The target is bacterial dihydropteroate synthase.

Target sequence: MTRTKIMGILNVTPDSFSDGGKYNTVESAVQRAEEMIAEGVDIIDIGGISTRPGYEEITVDEEMQRVIPVVKALTKLDVKLSVDTYRSEVAEAVMDLGVEMINDQWAGIYDERIFDVVAKYHGEIVFDA

Starting minibinder sequence: QELFDLDVAYVRDANNYLEPVVAYQGTYPGASIEIKEDTDDYVRVEITYKDDDGETVTVDQTVPKRPPR

All structures and outcomes below were computed from models of the interface, and none was measured.

## Trial 1

The sequence containing V8->A/I35->E/P67->S was predicted to bind far more loosely than the start. The binder's I35, on strand 3, had rested against target T4 and I6, while its V8 only grazed target D128 and its P67 had no steady partner. The variant could not be placed reliably, but a charge replacing the hydrophobic I35 was a plausible cause.

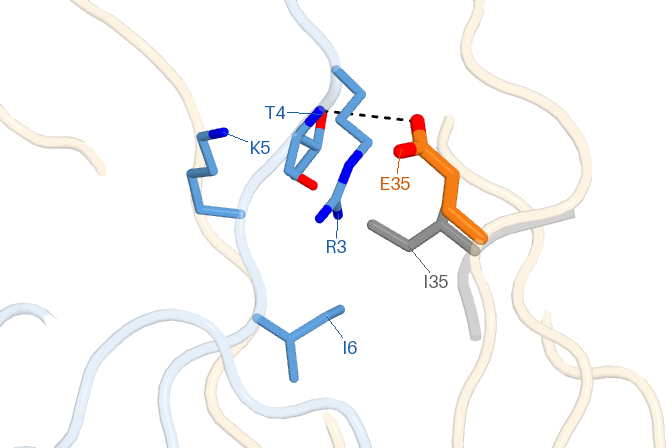
I35->E near target T4 and I6, with the old side chain gray, the new one orange and target residues blue. Each close-up shows one of several predicted models, with close polar atoms joined by dashes; the text counts only contacts that most of the models share.

## Trial 2

For E19->A/V21->P/D38->N, the predicted consequence was much worse binding, with no trustworthy bound arrangement. Originally, binder E19 and D38 hydrogen-bonded to target T2 and T4 respectively, and binder V21 lay against target K5. Proline may have distorted strand 2, which paired with the target's backbone, though its effect was not isolated.

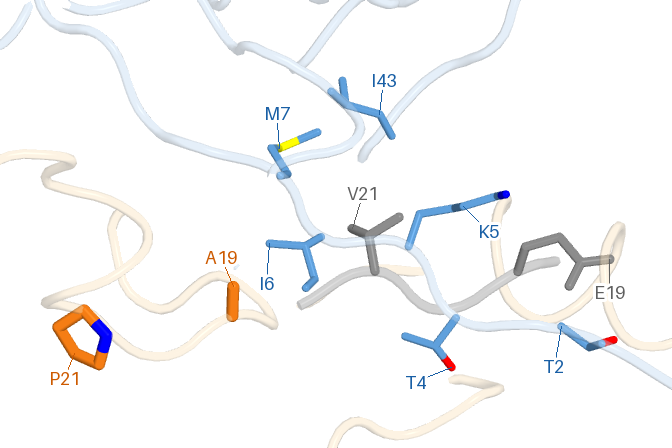
V21->P and E19->A, laid onto the earlier design's pose, near target T2, K5 and M7.

## Trial 3

Y10->F/V21->T weakened predicted affinity. On binder strand 1, F10 kept the backbone hydrogen bond to target F127. On strand 2, T21 touched target M7 as well as K5. These contacts did not explain the decline, and the start remained the working design.

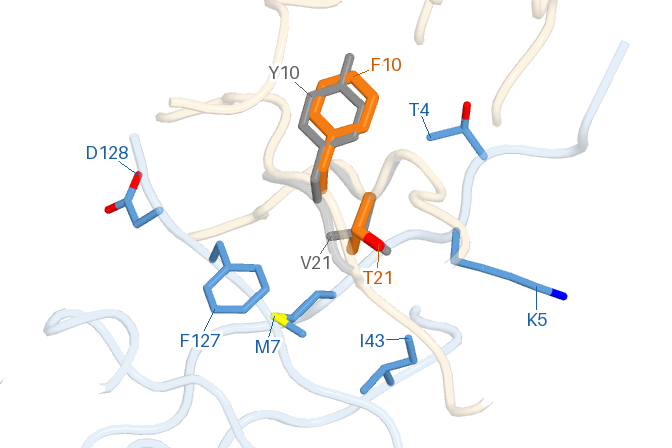
V21->T and Y10->F with target K5, M7 and F127.

## Trial 4

Scoring Y10->W/Q25->R suggested better binding, and this became the working design. Binder W10 retained the backbone bond to target F127, and R25, in a binder loop, leaned on target I9 as glutamine had. The larger indole ring may have covered more surface, but the partners were unchanged and neither change could be credited alone.

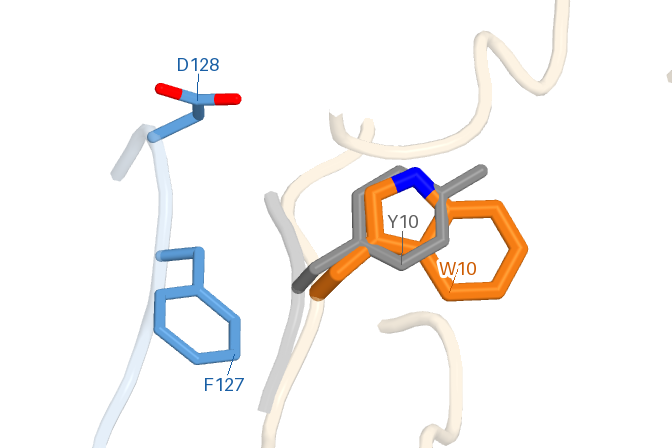
Y10->W beside target F127 and D128.

## Trial 5

With A9->K/A14->P/Y24->F, predicted binding held about steady, and the changes were not kept. Binder K9 traded contact with target A129 for contact with V126 and a salt bridge to D128, while binder P14 reached target G123 as well as H122. Without its hydroxyl, binder residue 24 lost the hydrogen bond to target E39, and it also left target V41. Gains and losses may have cancelled.

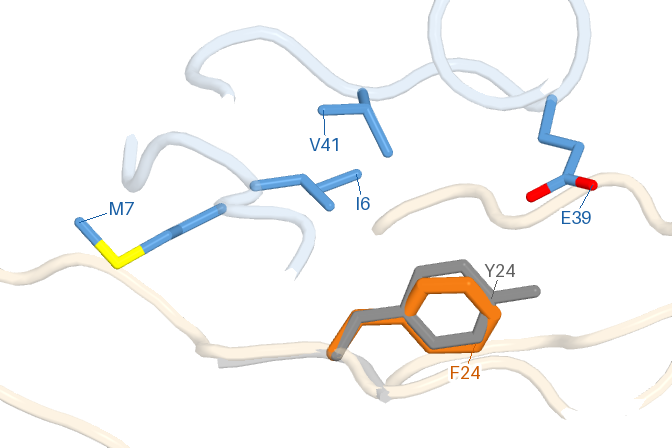
Y24->F near target M7, E39 and V41.

## Trial 6

For Y24->F/G26->T, the computed verdict on binding was unfavorable. Binder F24 again lost target E39 and V41, and this time also its backbone bond to target I9. Binder G26 had hydrogen-bonded through its backbone to target R32, whereas threonine found no lasting contact. The loop may have needed a conformation that glycine adopts more easily than a branched residue.

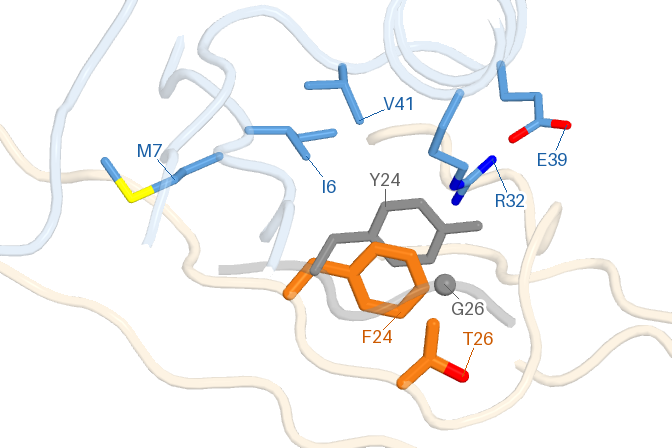
Y24->F and G26->T with target M7, R32, E39 and V41.

## Trial 7

The sequence containing V8->F/S32->L bound more tightly in the prediction and became the working design. Both side chains stayed peripheral: binder F8 brushed target D128 and A129, and binder L32 brushed target A38 and E39. Elsewhere, binder P20 gained a backbone bond to target K5 and binder V11 reached target V126, so the benefit may have come indirectly from better-seated strands.

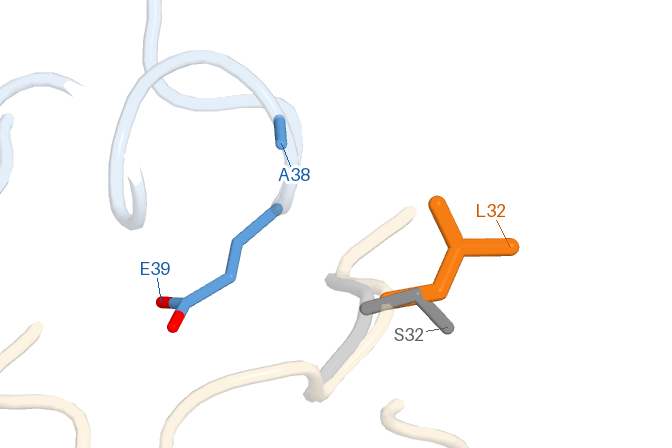
S32->L next to target A38 and E39.

## Trial 8

The modelled consequence of A9->S/A31->V/I35->E was much worse binding. Binder E35 formed hydrogen bonds to target T4 but gave up target I6, and binder D38 lost its bond to the backbone of target T4. Binder S9 slipped off target A129, while binder V31 stayed marginal. Both variants carrying I35->E fared very badly, suggesting that polar bonds could not replace hydrophobic contact there, although neither tested it alone.

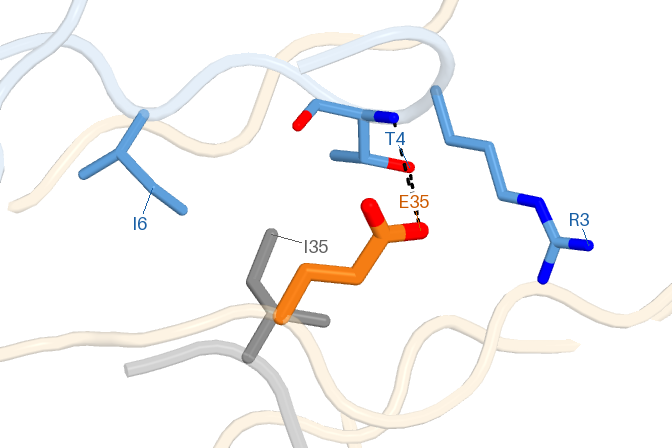
I35->E with target R3, T4 and I6.

## Trial 9

F8->Y/V11->F/L18->F sharply weakened predicted affinity. Binder F11 added target M7 to valine's partners, target M101, E124 and V126. However, binder F18 lost leucine's contact with target F127, and binder Y8 skimmed target T4 instead of D128 and A129. The bulkier side chains may have shifted how the strands sat.

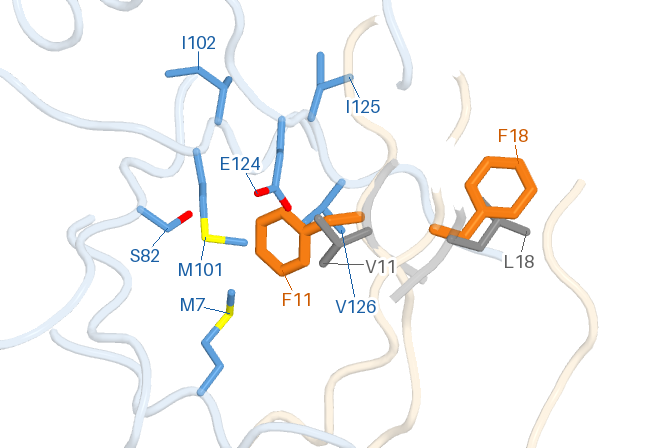
V11->F and L18->F with target M7, M101, E124 and V126.

## Trial 10

Scoring A9->K/E19->Q/T27->N suggested better binding, and all three entered the working design. Binder K9 again met target V126 and formed a salt bridge with target D128. Binder Q19 removed a negative charge near target E124 and hydrogen-bonded to target T2. Binder N27 bonded to target R32, where threonine had made no stable contact. Better charge matching was a likely contributor, though the individual shares were unknown.

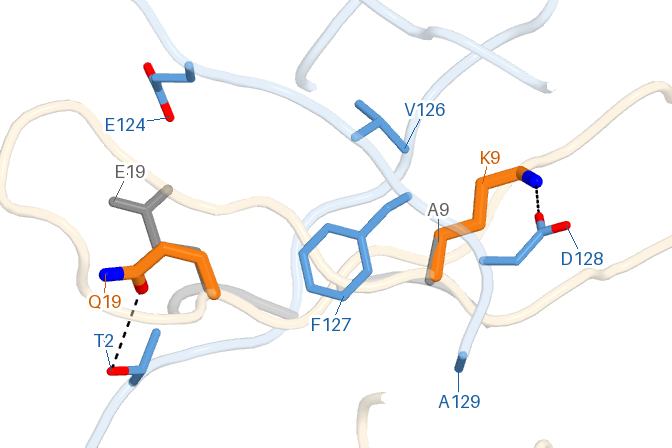
A9->K and E19->Q with target T2, E124, V126 and D128.

## Trial 11

With Q19->R/N27->Y/I33->M, predicted binding weakened. Binder R19 and Y27 still touched target T2 and R32 respectively, but both hydrogen bonds were gone. Binder M33 kept isoleucine's contacts with target I6 and E39. The lost bonds were the most visible difference, though not a proven cause.

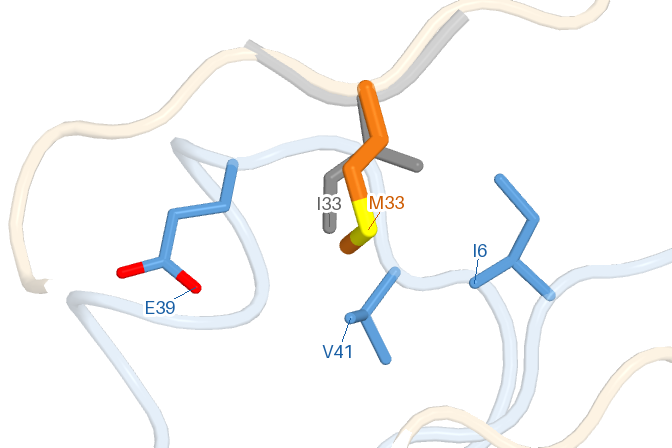
I33->M near target I6, E39 and V41.

## Trial 12

Looking at R12->I/P29->M, the predicted verdict was unfavorable. Binder I12 kept the backbone bond to target I125 and added contact with target I125 and F127. Binder M29 lay against target E35 as proline had, but binder N27 lost its hold on target R32. Proline's rigidity may have helped organize that loop.

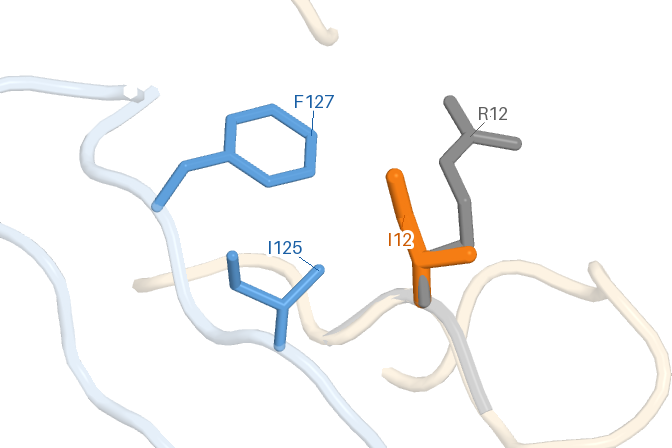
R12->I beside target I125 and F127.

## Trial 13

The sequence containing P29->R/G30->R/D38->Q was expected to bind more loosely. In the binder's loop, residue 29 left target E35 and residue 30 lost its backbone bond to target E39. Neither arginine formed a salt bridge with these helix glutamates. Binder Q38 kept its bonds to target T4 and reached target M1 and T2, so the loop was the likelier source of the loss.

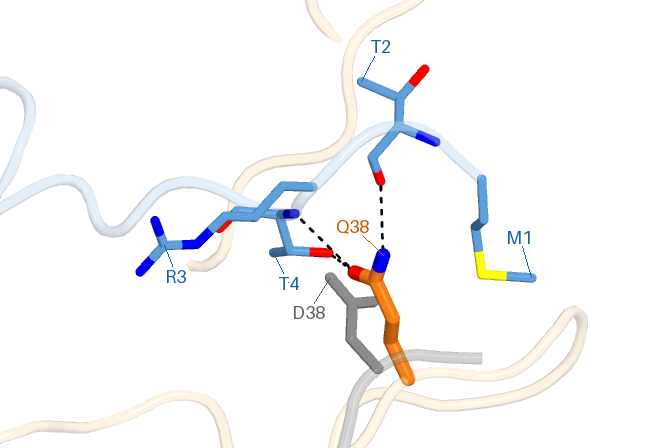
D38->Q with target M1, T2, R3 and T4.

## Trial 14

R12->V/Q19->Y left predicted affinity about as it was, so the working design stood. Binder V12 added contact with target I125 and F127. Binder Y19 exchanged the hydrogen bond to target T2 for bonds to target K80 and E124. Meanwhile, binder V11 lost target V126 and binder P68 lost target F127, which may have offset the additions.

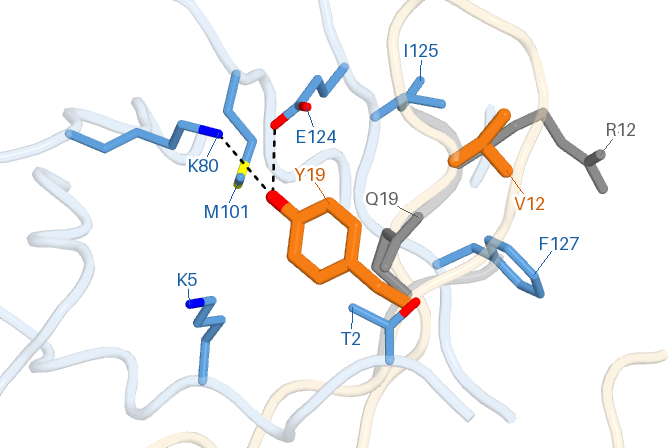
Q19->Y and R12->V with target T2, K80, E124, I125 and F127.

## Trial 15

Scoring Y24->H/I35->V suggested poorer binding. Binder H24 preserved the backbone bonds to target M7 and I9. Binder V35, a carbon smaller than isoleucine, still reached target I6 but no longer T4. This fitted a need for enough hydrophobic bulk at position 35, although the histidine could also have contributed.

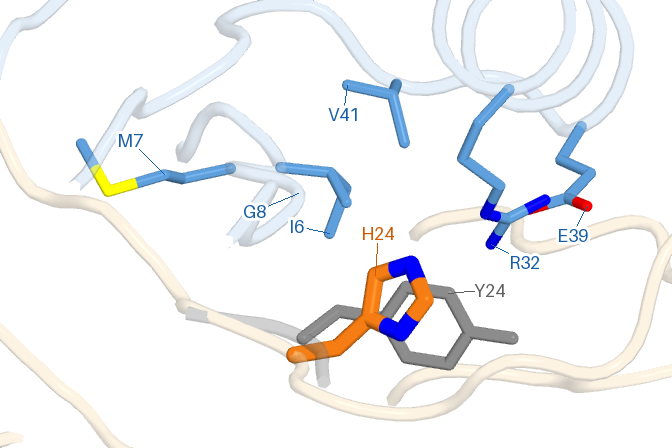
Y24->H near target M7, R32, E39 and V41.

## Trial 16

With W10->Y/N27->G, modelled binding weakened greatly. Binder Y10 kept its backbone bond to target F127 and its contact with target A129, but no longer nestled against F127 as tryptophan by now did. Binder G27 lost the hydrogen bond to target R32, as did its neighbor G26. Weakening two separate parts of the interface might explain the size of the drop.

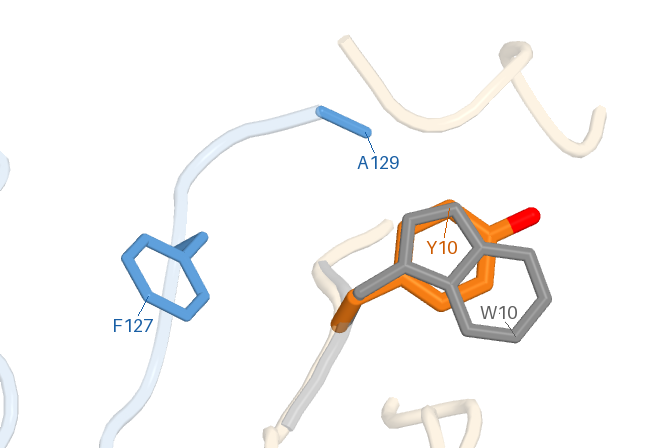
W10->Y beside target F127 and A129.

## Trial 17

For A14->P/N27->E, the computed verdict was roughly neutral, and neither change was kept. Binder P14 settled against target H122, while binder E27 lost contact with target R32 despite their opposite charges. New contacts from binder Q19 to target R3 and K5 may have compensated, or the bond from position 27 may have mattered little.

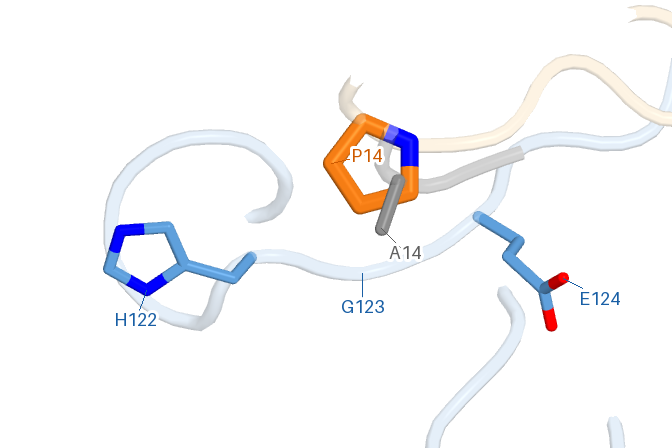
A14->P near target H122, G123 and E124.

## The final design

The best design came from trial 10 and carried V8->F/A9->K/Y10->W/E19->Q/Q25->R/T27->N/S32->L. It was predicted to bind far better than the start, with a confidently modelled interface.

Final sequence: QELFDLDFKWVRDANNYLQPVVAYRGNYPGALIEIKEDTDDYVRVEITYKDDDGETVTVDQTVPKRPPR

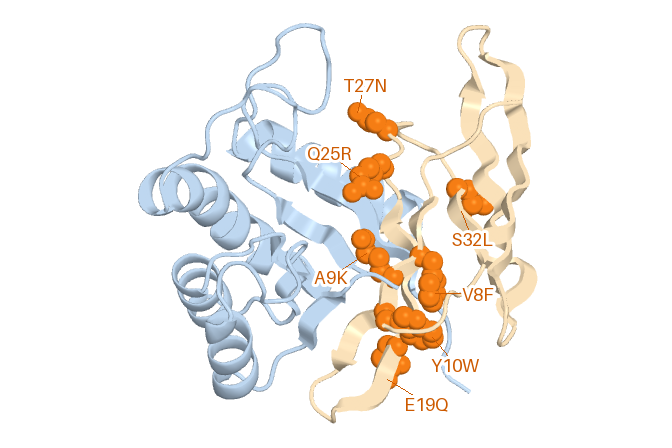
The whole final complex, with the target pale blue, the binder pale orange and side chains that differ from the start as orange spheres.

## What the predictions favored

The predictions favored a binder that paired backbone to backbone with the target's strands. Binder W10 and R12 bonded to target F127 and I125, while binder P20, V22 and Y24 ran along target K5, M7 and I9. On strand 3, binder I33 and I35 covered target I6, and binder D38 hydrogen-bonded to target T4.

Because changes always came in groups, the side-chain preferences are inferences. The favored binder had large hydrophobic residues at 8 and 32, tryptophan at 10, aliphatic residues at 11 and 18, and isoleucine at 35. Lysine at binder position 9 suited target D128, and an uncharged hydrogen-bonding residue at 19 suited the area around target T2 and E124. Arginine at binder position 25 and asparagine at 27 accompanied gains, although the asparagine could be replaced without a net loss in one variant.

On the binder, the predictions argued against glutamate at 35, proline at 21, phenylalanine at both 11 and 18, and replacing G26, P29 or G30 in the loop facing the target helix. Extra contacts or a nearby opposite charge were not enough by themselves to improve predicted binding.